Q: The target is a bacterial metallothionein: MQTILKSEITCPACGYKKEENMPTNACQFFYECKDCKIVLKPKEGDCCVYCSYGTVPCPPIQQNKSCC

The starting binder is an antibody Fv: VH: EVQLVESGGGLVQPGGSLRLSCAASGFTIRNYSMNWVRQAPGKGLEWVGEINVFLPPITTHYAESVKGRFTISRDDSKNSLYLQMNSLKTEDTAVYYCARVDLIRDQPGGFLKTFDPWGQGTTVTVSS VL: DIVMTQTPLSLSVTPGQPASISCKSSQSLLRFSGNTFLNWVLQKPGQSPQRLIYEVSKRFSGVPDRFSGSGSGTDFTLKISRVEAEDVGVYYCMQNLENPTFGQGTKLEIK

Predicted complex (target, then binder):
């Protein structure tokens, strides 16, 4: 089993894309966009920003664990 | 209810060191970005630095005037923020405030940052 | 390292009269999201700073509607339509697009 640690997050407000190294054993709830500087939180029903706006879900979700 | 209380200020000679504390109550400091802002006597506000929890990983950033000399840290178990000040200069003389970064819902897509609350300040005097 | 410049640095106003404070930034505070990262902060005599206005014109809860902010890009204005005694203090514009920077402050006094 191989957990993917890189995800490309897309800001829903400005469209800026950034490849991030996700925390290995934690869910990122708040995320500051590197370009427009707004702070994101997950969409309703998602527990981390990578599940909502990234190309790959956060590591706990990949490992079939609960987020947050 | 939500409060910040600074302590640790005092008189120190140039080249000395001092550690400021900021005790938080009414919220969990781990969940918020925190800032230090200072005000020299009779002067305006000057941002000193931050600990930013909205970035992976958690990072600190500093004003150019203090970079390399000041270090921000926190102790989540004591719900406290710290400012370690080394190689102090007379121009570092100021009242030092800590401030929490609160989030305001913005439409659409996210939140904007604001400083609230501010502490009452603690005075640092750097003099020969 | 965005420089914020306020004018005037001091303002003496008769109660009931308007006041106007100008703030200029060294670069645009507008981002592609449509947000403009300009805020106003008030420090009343003997008190810590407190938030007043965010995103150019939006008042925080508890701020009277006689306070209004306007402007765009690099030029911003705070207006008080009818100055009251409790409005005395120092007003700072502040940007939080990058590492925060403040204007020099404008001291408002009642004459």
């Amino acid at each position: 089993m191989q957990t993917i640690l890189k995800s490309e997050i897309t800001c829903p407000a400005c469209g800026y894309k950034k490849e991030e190294n996700m925390p290995t054993n934690a869910c990122q709830f708040f995320y500051e966009c590197k370009d427009c500087k707004i702070v994101l939180k997950p969409k309703e029903g998602d527990c981390c920003v990578y599940c909502s706006y990234g190309t790959v879900p956060c590591p706990p979700i990949q490992q079939n664990k609960s987020c947050c | 209810e939500v409060q910040l209380v600074e302590s640790g200020g005092g008189l120190v000679q140039p080249g000395g060191s001092l550690r400021l504390s900021c005790a938080a109550s009414g919220f969990t400091i781990r969940n918020y970005s925190m800032n230090w802002v200072r005000q020299a006597p009779g002067k305006g506000l000057e941002w000193v630095g931050e600990i930013n929890v909205f970035l992976p990983p958690i990072t600190t950033h500093y004003a150019e005037s203090v970079k390399g000399r000041f270090t921000i840290s926190r102790d989540d178990s004591k719900n406290s923020l710290y400012l370690q000040m080394n190689s102090l200069k007379t121009e570092d003389t100021a009242v030092y405030y800590c401030a929490r970064v609160d989030l305001i819902r913005d439409q659409p897509g996210g939140f904007l940052k604001t400083f609230d609350p501010w502490g009452q300040g603690t005075t640092v005097t750097v003099s020969s | 390292d965005i420089v914020m410049t306020q004018t005037p640095l001091s303002l003496s106003v008769t109660p009931g009269q308007p006041a106007s404070i100008s703030c200029k930034s060294s670069q645009s505070l507008l981002r592609f999201s449509g947000n403009t990262f300009l805020n106003w902060v008030l420090q009343k005599p003997g008190q810590s700073p407190q938030r007043l206005i965010y995103e150019v014109s939006k008042r925080f809860s508890g701020v009277p509607d006689r306070f209004s902010g306007s402007g765009s890009g690099t030029d911003f204005t705070l207006k008080i339509s009818r100055v009251e005694a409790e409005d005395v203090g120092v007003y700072y514009c502040m940007q939080n697009l990058e590492n925060p920077t403040f204007g020099q402050g404008t001291k408002l006094e009642i004459k």

Where do they meet?

A: All structures and binding outcomes here are computed, not measured. Binder residues carry H: or L: for the heavy or light chain, target residues have no prefix, and numbering runs sequentially along each chain.

The site centres on target strands carrying Y31, E32 and K37 through L40, plus nearby loops. CDR-H2 and CDR-H3 cover F30 and V39 and make polar contacts with E32. CDR-L1 meets A13, C14 and D35 through K37.

Q: H:F54 rests against F30 and V39, and its backbone hydrogen-bonds to that of E32. Does H:F54V hurt or help binding?

A: It hurts badly in the prediction, and no reliable pose emerges. Short, branched valine may be unable to reach across this hydrophobic patch. The starting design remains the parent, meaning the best so far, on which each variant is built.

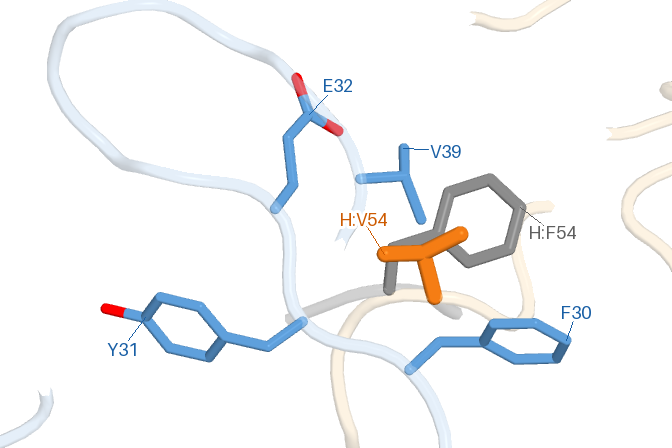
H:F54V near F30, Y31, E32 and V39, with the old side chain gray, the new one orange and target residues blue. Dashes in these pictures mark polar contacts in a single prediction; a bond that most other predictions lack is treated as absent in the text.

Q: L:F32 lies against C14. Is L:F32S a neutral change?

A: No, it is predicted to be beneficial. Serine hydrogen-bonds to D35, suggesting that a small polar group suits this acidic spot. Elsewhere, H:Q107 gains contact with A13 and L:L97 with K37, while H:N52 loses its bond to E32. This variant becomes the parent.

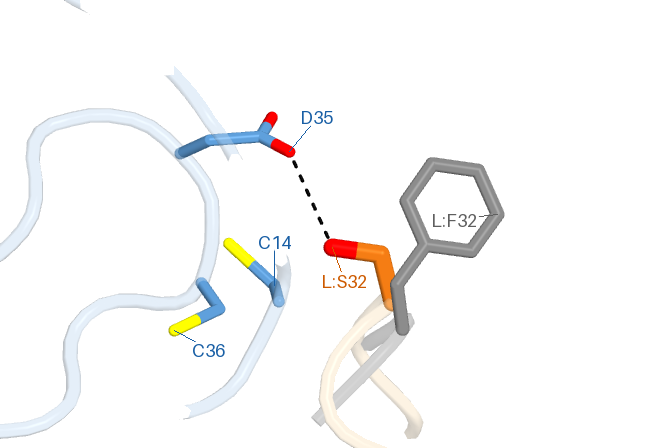
L:F32S beside C14, D35 and C36.

Q: L:S33 touches A13 and C36. Does L:S33R leave binding better or worse than the parent's?

A: Neither; predicted binding looks about equal. Arginine keeps both contacts and reaches I38, but the H:Q107 and L:L97 contacts disappear, perhaps offsetting the gain. Serine stays.

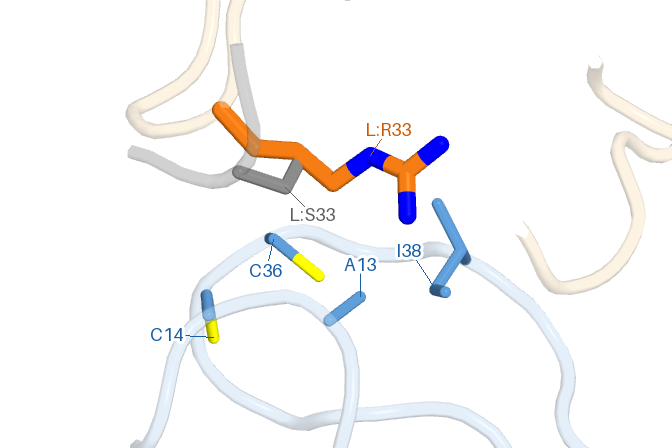
L:S33R with A13, C14, C36 and I38.

Q: H:F111 pairs its backbone with V39 and leans on V39 and K41. Does H:F111V hurt or help?

A: It hurts predicted binding. The V39 contacts survive, but the one with K41 goes, probably because valine lacks the ring's reach.

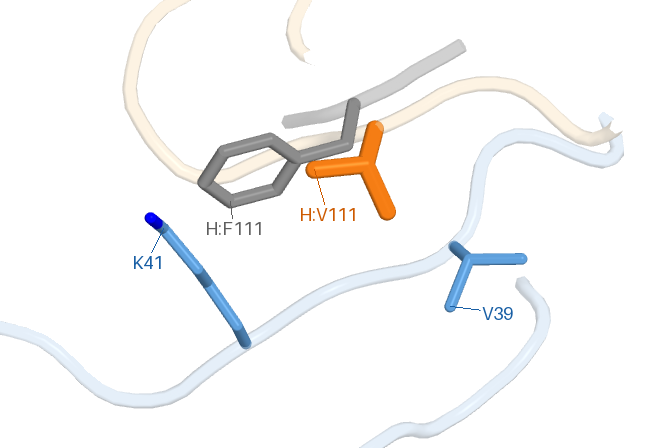
H:F111V beside V39 and K41.

Q: Back at H:F54, over F30 and V39, is H:F54L neutral?

A: Yes, neutral as modelled, and the parent is unchanged. Leucine keeps only the F30 contact, yet that appears sufficient. Its extra length or different branching may explain why it is tolerated where valine is not.

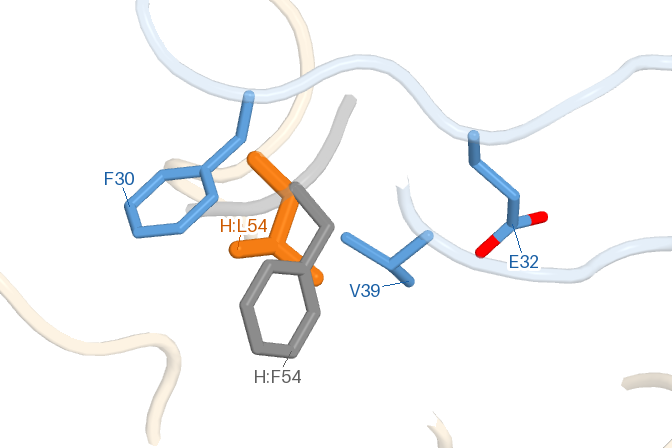
H:F54L with F30, E32 and V39.

Q: L:S32 hydrogen-bonds to D35. Is binding better or worse with L:S32Y?

A: Worse, by prediction. Tyrosine finds no stable contact, and the D35 bond is lost. Both aromatic residues trail serine here, so small size probably matters, and a hydroxyl alone is not enough.

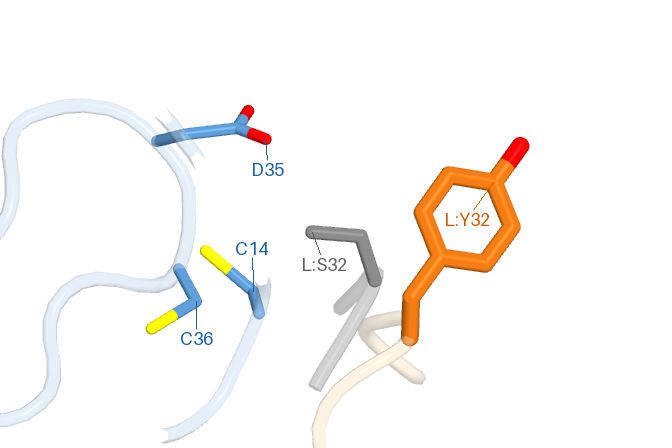
L:S32Y near C14, D35 and C36.

Q: H:L103 sits against F30 and V39. Does H:L103T hurt or help?

A: Neither, in the prediction. Threonine instead touches K41 and hydrogen-bonds to it, plausibly making up for the lost hydrophobic contacts. The parent keeps leucine.

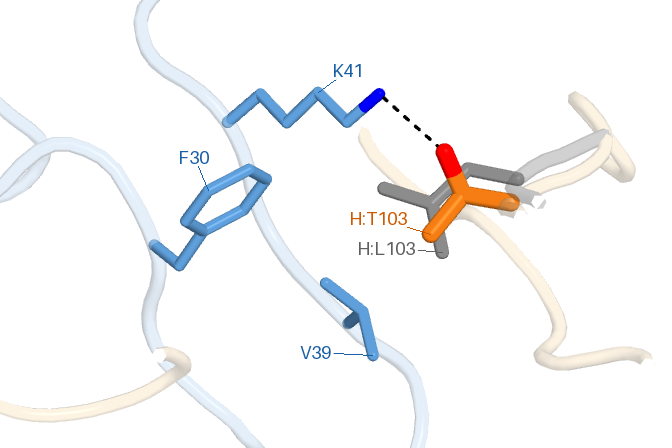
H:L103T with F30, V39 and K41.

Q: H:K113 forms a salt bridge with E32 and touches V39. Is H:K113H neutral?

A: No, it is predicted to be detrimental. Histidine only grazes K37 and V39. Being shorter and mostly uncharged, it likely cannot replace lysine as a partner for E32.

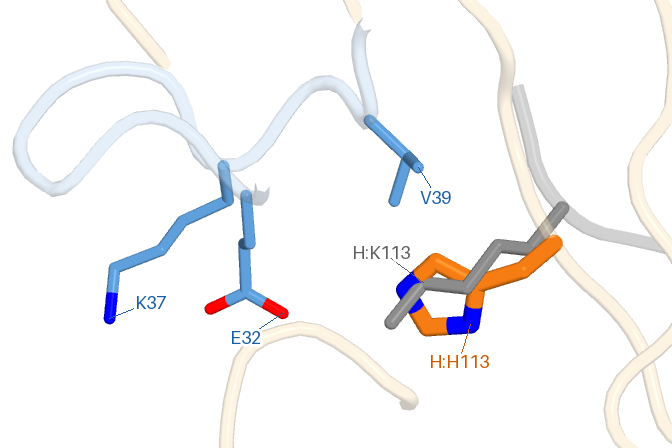
H:K113H near E32, K37 and V39.

Q: H:L112 contacts I38. Does H:L112A leave binding better or worse?

A: Worse, as computed. Alanine has no lasting target contact, and the bond from L:S32 to D35 also goes. Leucine's bulk may both cover I38 and steady the neighbouring loops.

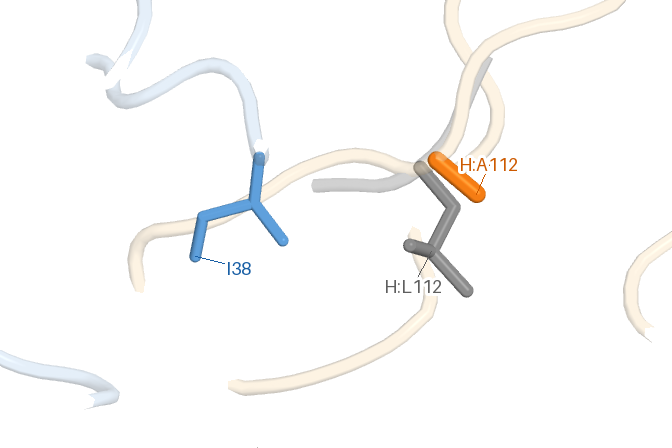
H:L112A beside I38.

Q: L:N35 just brushes I38. Does L:N35L hurt or help?

A: It is predicted to hurt. Leucine makes the same marginal contact, so the local picture does not explain the result. H:R105 does come near the similarly charged K41, which might contribute.

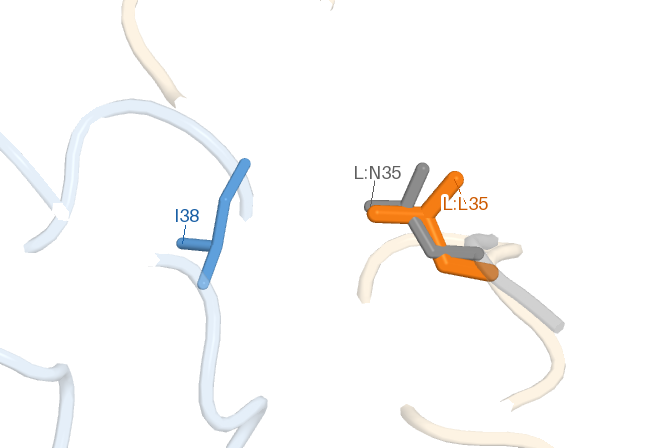
L:N35L beside I38.

Q: H:L55 lies against E32 in the parent. Is H:L55I a neutral mutation?

A: Yes, it is expected to be neutral. Isoleucine keeps that contact, as seems reasonable for a side chain of similar size and character. Leucine stays.

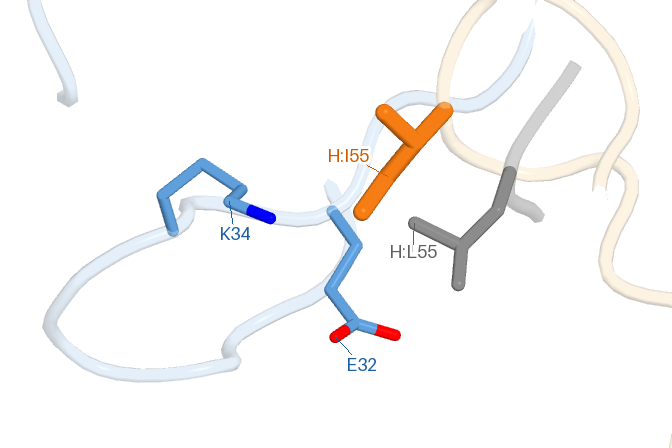
H:L55I with E32 and K34.

Q: At that same contact with E32, is binding better or worse with H:L55P?

A: Far worse, in the prediction. Proline only skims Q28, Y31 and K34, and neighbouring H:F54 loses V39. Proline restricts the backbone and here precedes another proline, so it may distort CDR-H2.

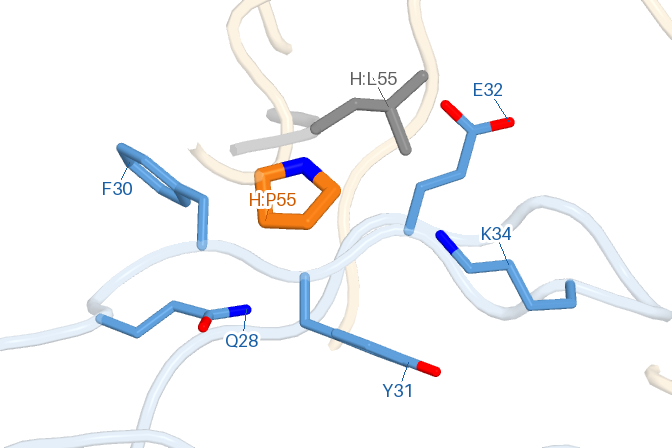
H:L55P among Q28, F30, Y31, E32 and K34.

Q: Does H:L55Y, again replacing the leucine against E32, hurt or help?

A: Neither, as modelled. Tyrosine touches E32 and K34 and hydrogen-bonds to E32, without a clear benefit, so leucine stays. This position seems more sensitive to backbone shape than to side-chain size.

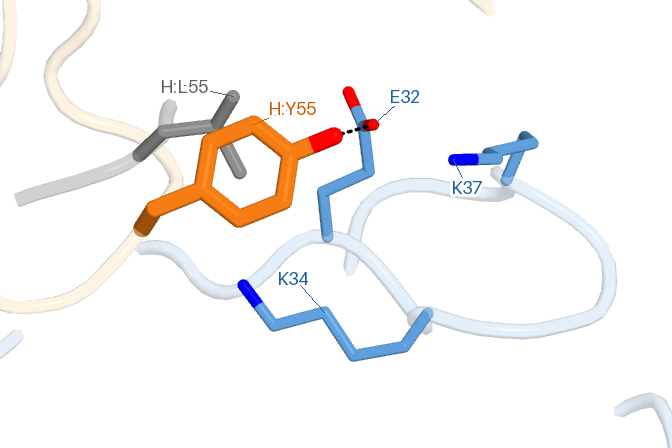
H:L55Y with E32, K34 and K37.

Q: H:G110 makes only glancing contact with I38, V39 and L40. Is H:G110F neutral?

A: No, it is predicted to be beneficial. The ring settles against P12, A13, I38 and L40, probably burying hydrophobic surface that glycine leaves open. H:N52 also regains its bond to E32. The mutation joins L:F32S in the parent.

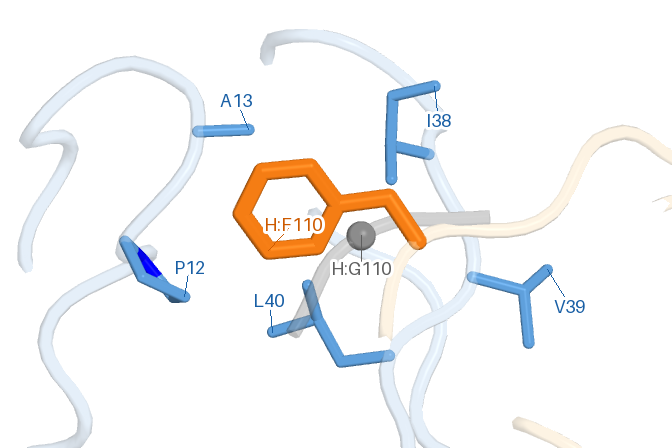
H:G110F among P12, A13, I38, V39 and L40.

Q: H:F111 now touches F30 as well as V39 and K41. Does H:F111N leave binding better or worse?

A: Worse, by prediction. Asparagine keeps the backbone pairing and adds a hydrogen bond to V39's backbone, but loses F30 and K41. As with valine, the missing broad ring is the likely cause.

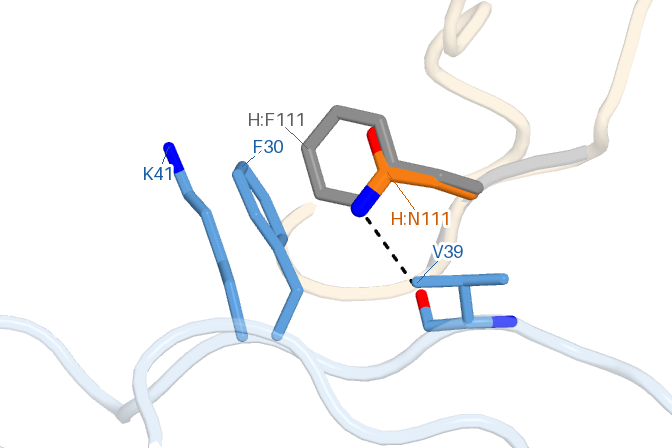
H:F111N with F30, V39 and K41.

Q: H:N52 hydrogen-bonds to E32. Does H:N52L hurt or help?

A: It hurts predicted binding severely. Leucine holds no steady contact, H:F54 loses its backbone bond to E32, and H:P56 loses E20 and Q28. A nonpolar group beside the carboxylate may unseat much of the loop.

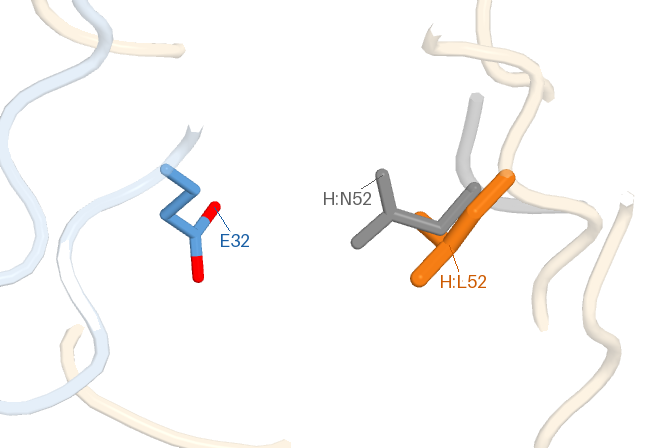
H:N52L beside E32.

Q: H:D106 lightly brushes I38. Is H:D106I neutral?

A: No, it is computed to be beneficial, and it is carried forward. Isoleucine also only brushes I38, so the contacts at this position do not explain the gain. Removing a charge near hydrophobic surface is one possibility.

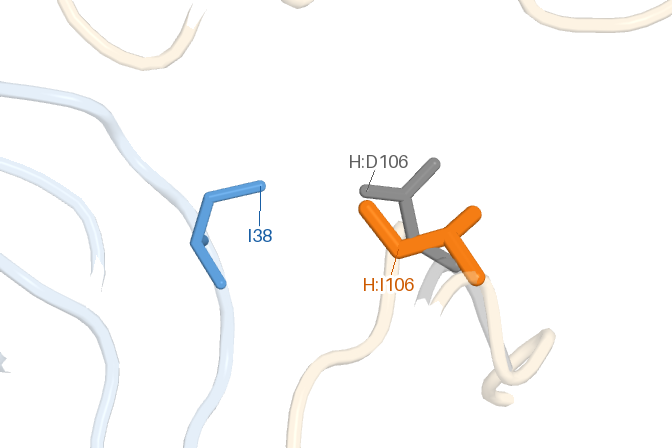
H:D106I beside I38.

Q: Which design ranks highest overall?

A: The one combining L:F32S, H:G110F and H:D106I. It is predicted to bind far better than the start, with a confidently modelled interface. Its sequence is: VH: EVQLVESGGGLVQPGGSLRLSCAASGFTIRNYSMNWVRQAPGKGLEWVGEINVFLPPITTHYAESVKGRFTISRDDSKNSLYLQMNSLKTEDTAVYYCARVDLIRIQPGFFLKTFDPWGQGTTVTVSS VL: DIVMTQTPLSLSVTPGQPASISCKSSQSLLRSSGNTFLNWVLQKPGQSPQRLIYEVSKRFSGVPDRFSGSGSGTDFTLKISRVEAEDVGVYYCMQNLENPTFGQGTKLEIK

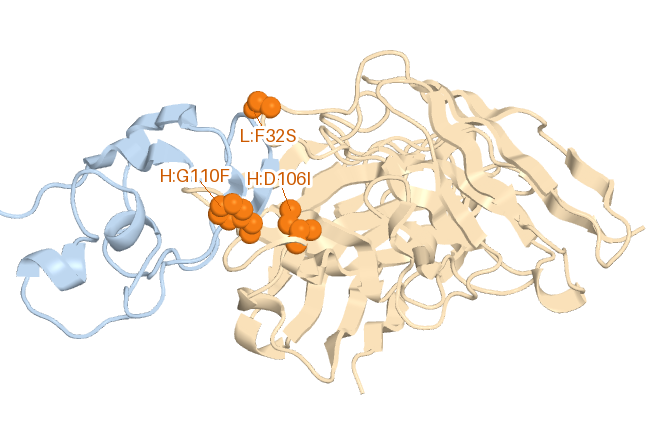
The final complex, with the target pale blue, the binder pale orange and side chains that differ from the start as orange spheres.

Q: What does this target want from a binder?

A: The predictions favor hydrophobic cover over two patches. H:F110 covers P12, A13, I38 and L40, while H:F54 and H:F111 cover F30 and V39. Leucine can serve at H:54 and is preferred to alanine at H:112. Backbone hydrogen bonds link H:F54 to E32, H:G109 to K41 and H:F111 to V39.

They also favor polar partners for the acidic residues: H:N52 and positively charged H:K113 for E32, and a small serine at L:32 near D35, although in the final model it is L:R31 that bonds to D35. Isoleucine is preferred to aspartate at H:106, for unclear reasons.

H:55, H:103 and L:33 tolerate some variety. The predictions argue against valine at H:54, proline at H:55, smaller residues at H:111, histidine at H:113, aromatics at L:32, and leucine in place of H:N52 or L:N35.